# Nanobody design against propanediol utilization protein PduH

The binder covers a surface of PduH where β-strands, bearing a tryptophan and a glutamate, lie between helices that offer both hydrophobic and acidic side chains. The target is a propanediol utilization protein from Eubacteriales, and the sequence may be one domain of it. All structures and outcomes here come from computational prediction, with nothing measured in an assay.

Target sequence: MNASQIAMTKPTVHVLCSPDVPEKAFWQLLYGMEEEGIPCETWTKMEGDALSMAWEGAQASRLGVGVGMDGQDAVLHVSKFDFGQPLFRIPVRSAGQVRILGANAARLVKKLPLKPLEGR

Starting nanobody (VHH): EVQLVESGGGQVETGGSLRLSCQASGSDFDLYSFAWFRQRPGKEREFVATILRSSNYITYGSSVKGRFTISRDNAKSTVYLQMNSLKPEDTAVYYCYAERYLRGSWGQGTQVTVSS

Predicted complex (target, then binder):
């Protein structure tokens, strides 16, 4: 694969959200990720919970990192982890923690130290 | 706001093929992810296929997997749905949907009718 083909299909962190995700939480996640400079793609899923969507996003992402968000939780997952054992699971309405979750998704990709999170 | 116009619908016999097009207007086509939905007579709108901005994430509804193919051409600002092996159950209005930052826009739809 030449450099031009690689540049045309930049890998991203996948963020899958249910329709009931609070808008504030969604933007806080994105702000956290953008502050760390890693691109993401977002999509609304009509089925699934935060855990299943985070795992699905991690499996599909060439960066191996996925986030799932529903009306209850935000979950950060890694493609090499077991389905039921995500890296972090936090309440979706904890906006400051959701921003840190986004930053940690990017830091995981960059192999930087993760910021502390409460919850899992 | 992106505006979407579907085309390519029509009448076709069982086993036939159609290709739907969704023309998007706007300079930001590359930033959107797209889906096709359909509404069969008397049913709620249902998911058909999704293609994300990077084209690395494509999914299909179970009833169309293996028969339908979604694709996008960023240079033409167009999303396609190739529909093969059509069945009468595929008769529906097909809608293009575009999403950016969880905010979506819908086209007005194109009718597909599959006769026995």
């Amino acid at each position: 694969m030449n450099a031009s083909q690689i540049a045309m299909t930049k890998p991203t962190v996948h963020v899958l959200c249910s329709p009931d995700v609070p808008e504030k939480a969604f933007w806080q996640l994105l702000y956290g990720m953008e502050e760390e400079g890693i691109p993401c793609e977002t999509w609304t899923k009509m089925e699934g919970d935060a855990l299943s969507m985070a795992w699905e996003g991690a499996q599909a992402s060439r960066l191996g990192v996925g986030v799932g968000m529903d009306g209850q939780d935000a979950v950060l997952h890694v493609s090499k982890f077991d389905f039921g054992q995500p890296l972090f699971r936090i309440p979706v309405r904890s906006a400051g923690q959701v921003r840190i979750l986004g930053a940690n998704a990017a830091r995981l990709v960059k192999k930087l130290p993760l910021k502390p999170l409460e919850g899992r | 706001e992106v505006q979407l116009v579907e085309s390519g619908g029509g009448q076709v016999e069982t086993g036939g093929s159609l290709r739907l097009s969704c023309q998007a207007s706007g300079s930001d086509f590359d930033l959107y992810s797209f889906a096709w939905f359909r509404q069969r007579p008397g049913k709620e709108r249902e998911f058909v296929a999704t293609i994300l901005r990077s084209s690395n994430y494509i999914t299909y509804g179970s009833s169309v997997k293996g028969r339908f193919t979604i694709s996008r051409d960023n240079a033409k600002s167009t999303v396609y749905l190739q529909m093969n092996s059509l069945k009468p159950e595929d008769t529906a209005v097909y809608y293009c949907y575009a999403e950016r930052y969880l905010r979506g826009s819908w086209g007005q739809g194109t009718q597909v009718t599959v006769s026995s």

Residues are numbered sequentially along each chain, without an antibody numbering scheme. Mutations are always in the binder, and each candidate is built on and compared with the baseline, the best design so far.

## The CDR2 turn and the CDR3 tip

The first candidate combines S55G and N56S in CDR2 and is predicted to bind better. Binder Ser55 has no steady contact and Asn56 only grazes target Arg62. Their replacements brush the target's N-terminal region and, for Ser56, the area around His14 and Glu41, while framework Arg72 gains a backbone-to-backbone hydrogen bond with target Met1. Smaller residues may let the turn settle closer, though neither mutation can be credited alone. Both enter the baseline.

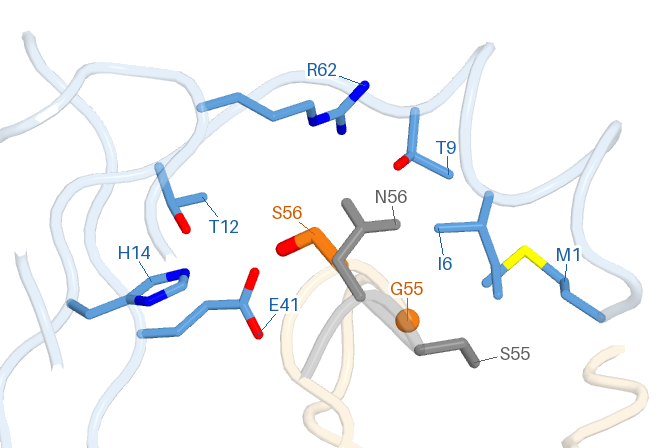
S55G and N56S near target Met1, Ile6, His14, Glu41 and Arg62, with old side chains gray, new ones orange and target residues blue. These views use one predicted model apiece and draw its polar contacts as dashes; the text goes by what most predictions agree on, which may be fewer bonds.

With L31I, R53A and R103K, predicted affinity rises. Binder position 31 in CDR1 has no steady contact either way, and Lys103 in CDR3 keeps the arginine's salt bridge to target Glu23. Ala53 gives up a hydrogen bond to the target's Cys40 backbone and packing on Glu41, but retains the backbone hydrogen bond to Glu41. Nearby, binder Ser56 gains a hydrogen bond to target His14 as binder Tyr57 stops packing there. These exchanges do not clearly explain the gain. All three mutations are carried forward.

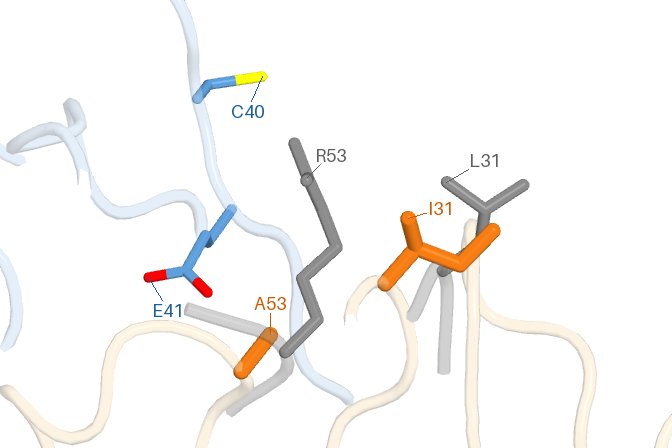
R53A and L31I, shown with target Cys40 and Glu41.

L102I in CDR3 is predicted to be tolerated, leaving the baseline as it is. Leucine packs on target Cys17 and Phe26, whereas isoleucine packs on Glu23 and Phe26. Either aliphatic shape appears adequate against the aromatic ring.

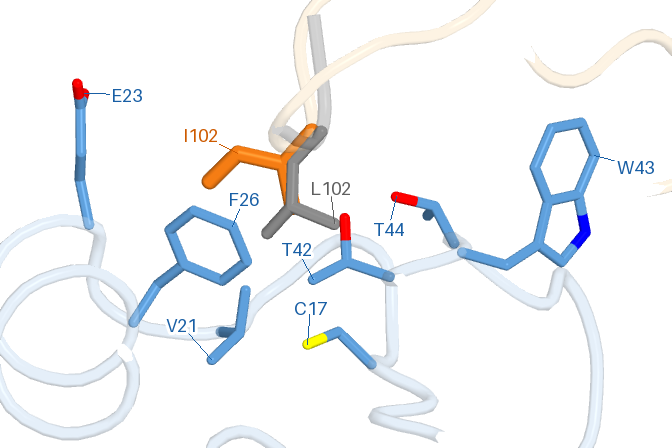
L102I among target Cys17, Val21, Glu23 and Phe26.

S56L is predicted to be harmless but no improvement, and is not kept. Leucine trades the serine's hydrogen bond to target His14 for packing on Ile6 and Thr9. Binder Tyr57 regains His14, while binder Arg72 loses Met1. The new packing may roughly offset the lost polar contacts.

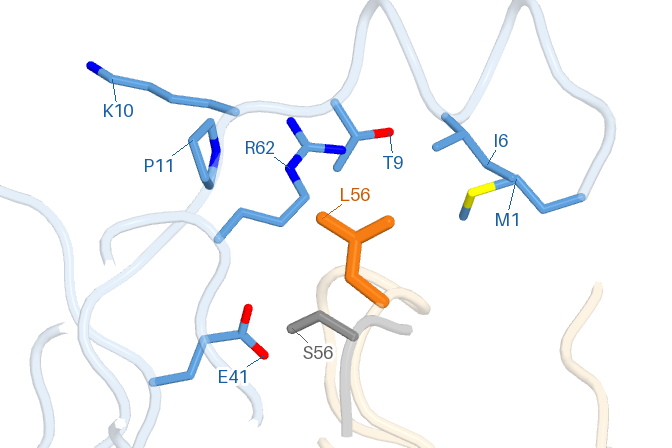
S56L beside target Met1, Ile6, Thr9 and Glu41.

## CDR2 and CDR3 against the helices and strands

The candidate carrying F34L, S56D and Y57W is predicted to bind worse. Binder position 34 only skims target Trp43, before and after. Asp56 exchanges the bond to target His14 for a salt bridge with Arg62. Trp57 packs more broadly than tyrosine, but lacks its hydrogen bonds to target Lys45 and Glu56. That loss may outweigh the added contact, although the three effects cannot be separated.

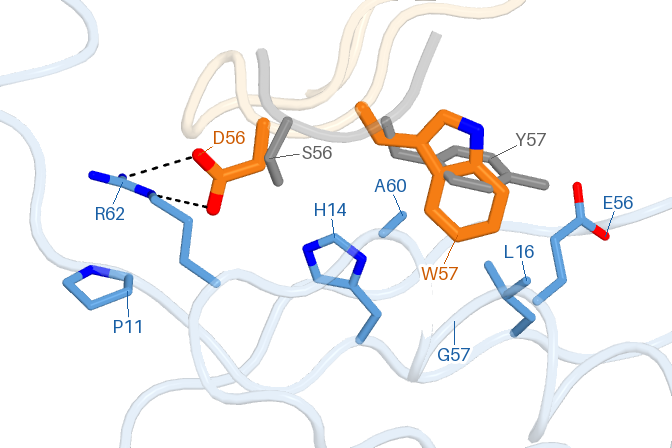
Y57W and S56D with target His14, Leu16, Glu56, Ala60 and Arg62.

Together, A53L, G55L and L102W are predicted to be severely damaging. The model cannot place this binder reliably, so its contacts are unknown. Each mutation adds bulk: at the backbone bond to target Glu41, in the turn near Ile6, and against Cys17 and Phe26. Crowding is plausible at any of them.

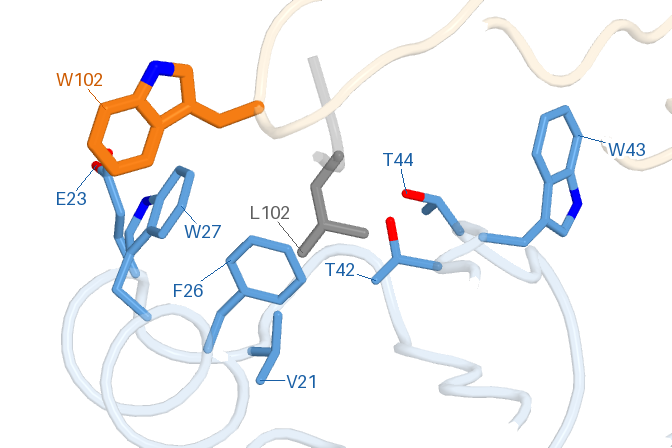
L102W, overlaid on the earlier design's pose, near target Val21, Glu23, Phe26 and Trp27.

Y57F alone is predicted to weaken binding sharply. Phenylalanine still packs on target Ala60 and picks up His14, but loses Leu16 and the hydrogen bonds to Lys45 and Glu56. Since only a hydroxyl is removed, that group probably anchors the ring against this partly charged patch.

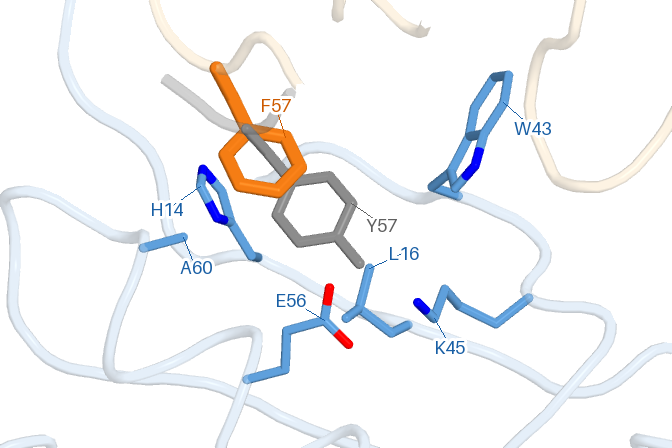
Y57F facing target His14, Leu16, Lys45, Glu56 and Ala60.

Predicted affinity falls with A53N. Asparagine packs on target Glu41, but the backbone hydrogen bond to that residue disappears, as does the bond from binder Ser56 to target His14. Size alone is an unlikely cause, because arginine supports the backbone bond here. Asparagine may instead shift the loop's geometry.

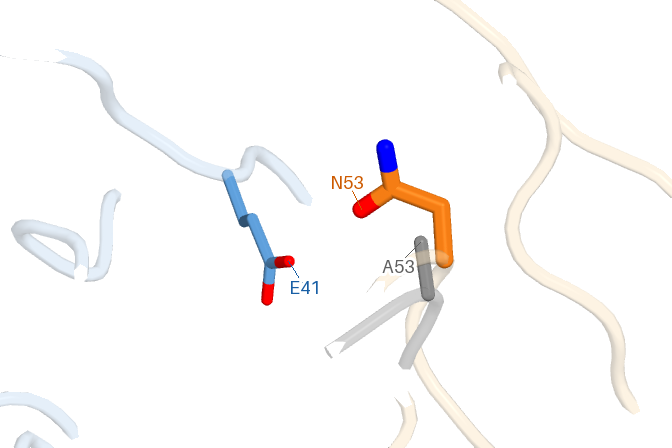
A53N next to target Glu41.

The pair L52Y and G55R is predicted to be harmful. Binder Tyr52 keeps the leucine's packing on target Glu41 and Trp43 and adds His14, while Arg55 only brushes Met1 and Thr9. Binder Ser56 and Arg72 lose their hydrogen bonds to the target, and Tyr57 moves from Leu16 to His14. The larger side chains may displace the turn.

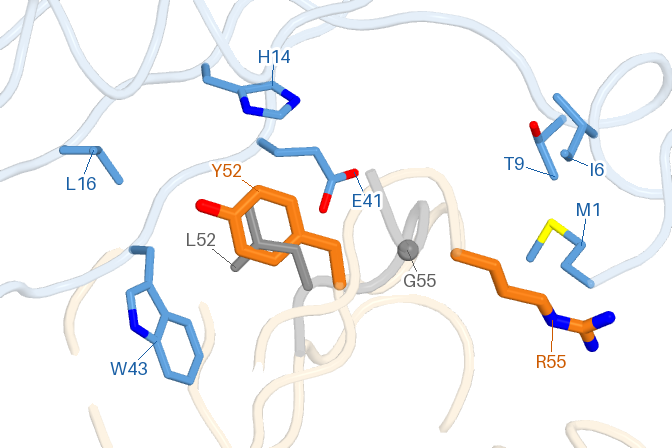
L52Y and G55R with target Met1, Thr9, His14, Glu41 and Trp43.

## Around target Trp43 and its strand

S54K with Y97V is predicted to bind far worse, and no dependable pose emerges. In the baseline, binder Ser54 hydrogen bonds through its backbone to target Thr9 and Glu41, and its side chain also bonds to Glu41. Tyr97 in CDR3 packs on target Trp43. Lysine may fit the serine's site poorly despite its complementary charge, and valine offers much less surface than tyrosine. Either could be responsible.

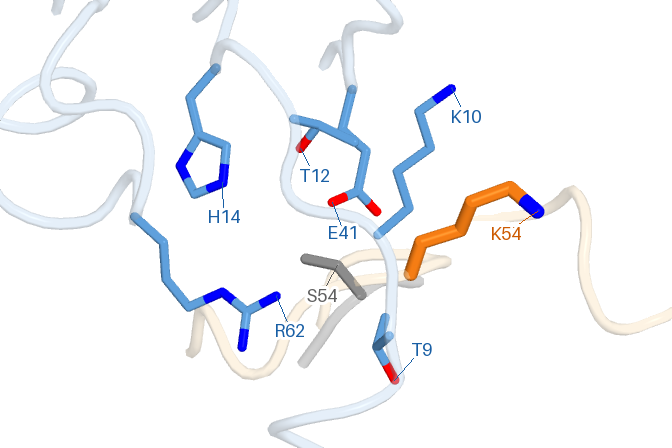
S54K near target Thr9, Lys10, His14, Glu41 and Arg62.

F34M in CDR1 is predicted to strengthen binding. Phenylalanine makes only glancing contact with target Trp43, and methionine has no steady target contact. However, binder Ser33 gains a hydrogen bond to the backbone of target Thr42, and binder Leu102 adds packing on target Val21. The benefit is probably indirect, perhaps from repacking within the nanobody that adjusts its loops. This candidate becomes the baseline.

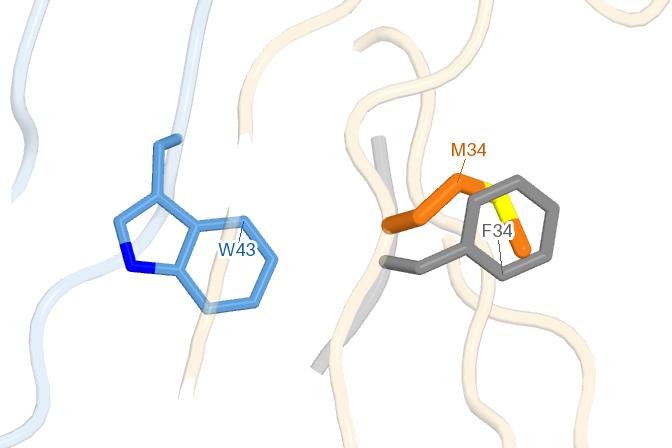
F34M shown with target Trp43.

Predicted affinity falls steeply for S54N, E99K and L102S, which leave the binder's placement uncertain. Besides altering Ser54, they reverse the charge of binder Glu99, which packs on target Trp43 and Thr44 and hydrogen bonds to both the backbone and side chain of Thr44. Lysine cannot accept hydrogen bonds as a carboxylate does, and serine offers little to target Cys17, Val21 and Phe26. The share of each mutation is unknown.

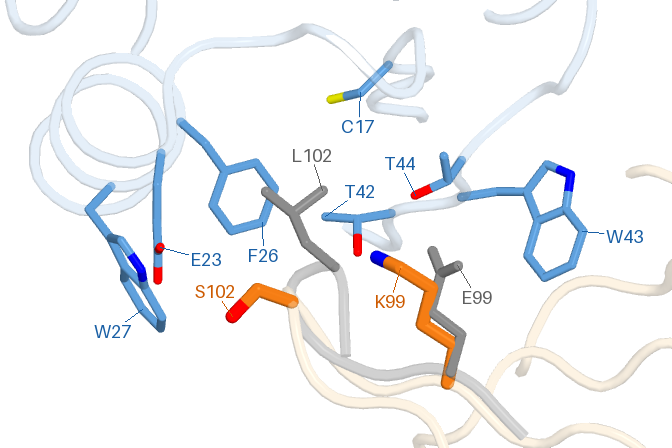
E99K and L102S, laid onto the earlier design's pose, with target Cys17, Phe26, Trp43 and Thr44.

The combination S33K, T50R and Y97R is predicted to be highly damaging. All three original binder residues pack on target Trp43, and Ser33 also bonds to the Thr42 backbone. There is no trustworthy pose to inspect, but three long, positive side chains would plausibly crowd the indole and repel one another.

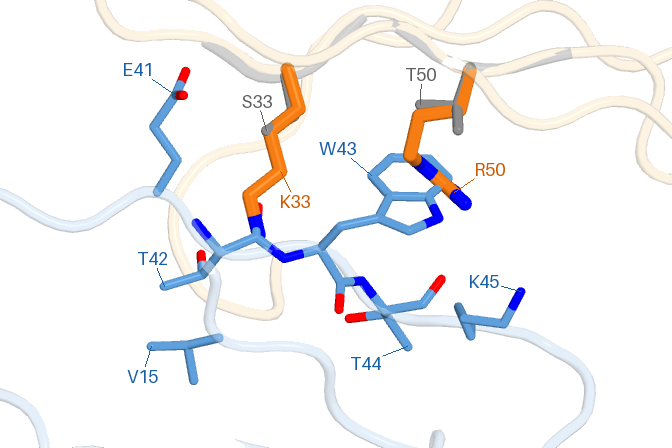
S33K and T50R, superposed on the earlier design's pose, around target Thr42, Trp43 and Thr44.

## Binder Tyr57 and its surroundings

Y57E is predicted to bind much worse, with no reliable placement. In this baseline, the tyrosine packs on target Leu16, Glu56 and Ala60 and hydrogen bonds to Glu56. Glutamate removes the ring and would bring a negative charge near that acidic partner, a likely mismatch.

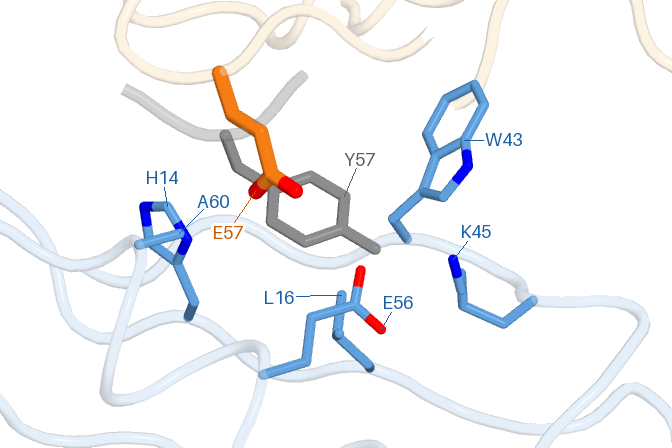
Y57E with target Leu16, Lys45, Glu56 and Ala60.

L52I and Y57N together are predicted to weaken binding greatly, and the pose is unresolved. Binder Leu52 normally packs on target His14, Glu41 and Trp43, where isoleucine's branching could fit differently. Asparagine can hydrogen bond but probably lacks the tyrosine's reach and packing surface. The other mutations at binder position 57 make Y57N a suspect, without clearing L52I.

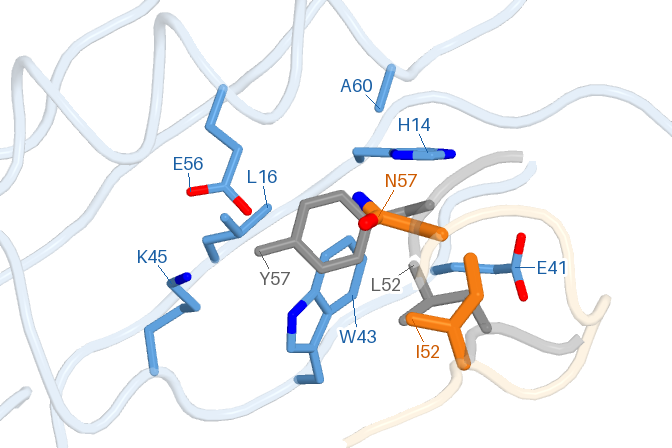
Y57N and L52I near target His14, Leu16, Glu41, Trp43 and Glu56.

For Y57W with Y97K, predicted affinity drops a long way. Binder Trp57 packs on target His14, Leu16 and Ala60 without bonding to Glu56, and binder Lys97 loses the tyrosine's contact with Trp43. Binder Ser56 gains a bond to target Glu41, but hydrogen bonds from binder Ser33, Ala53 and Ser54 to target Thr42, Glu41 and Thr9, respectively, disappear. Disturbing both tyrosine sites seems to loosen the wider interface.

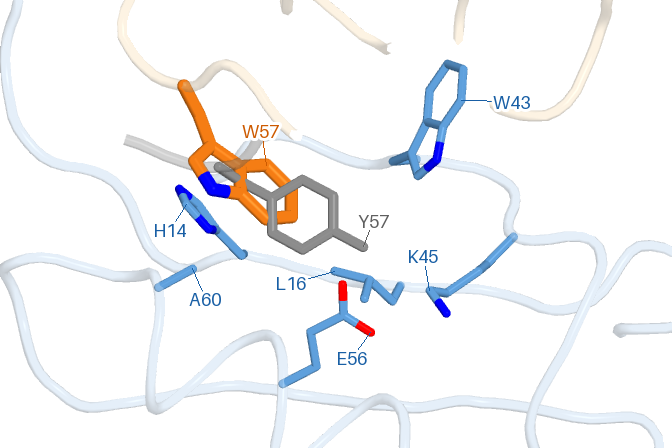
Y57W against target His14, Leu16, Glu56 and Ala60.

## What the PduH surface favors

The best design is the F34M candidate, which also carries L31I, R53A, S55G, N56S and R103K. It is predicted to bind far better than the starting nanobody, with a confidently modelled interface.

Final sequence: EVQLVESGGGQVETGGSLRLSCQASGSDFDIYSMAWFRQRPGKEREFVATILASGSYITYGSSVKGRFTISRDNAKSTVYLQMNSLKPEDTAVYYCYAERYLKGSWGQGTQVTVSS

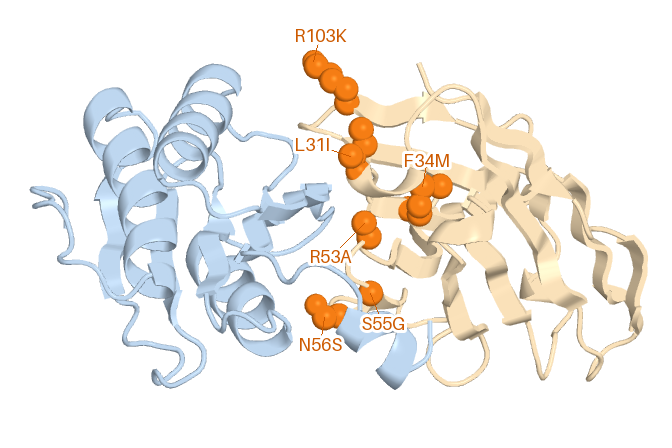
The final complex, with the target pale blue, the binder pale orange and side chains that differ from the start as orange spheres.

The predictions favor a largely uncharged cradle for target Trp43, made of binder Ser33, Ala35, Phe47, Thr50, Leu52 and Tyr97, with Glu99 alongside to hydrogen bond to target Thr44. Methionine at binder position 34 appears to help indirectly.

In CDR2, they favor tyrosine at position 57, supplying both a ring for target Leu16 and Ala60 and a hydroxyl for Glu56. A compact Ala53, Ser54, Gly55 and Ser56 turn suits the region around target Glu41 and His14, although position 56 tolerates leucine.

In CDR3, the modelled interface uses Tyr101 against target Phe26, Trp27 and Leu30, leucine or isoleucine at position 102, and a positive residue at 103 for target Glu23. Position 101 and the need for that charge are untested.

The clearest changes to avoid are replacing binder Tyr57 and putting asparagine at position 53. Combined mutations also argue, less specifically, against positive charges in the Trp43 cradle or at position 99, and against bulky residues at positions 52 and 55.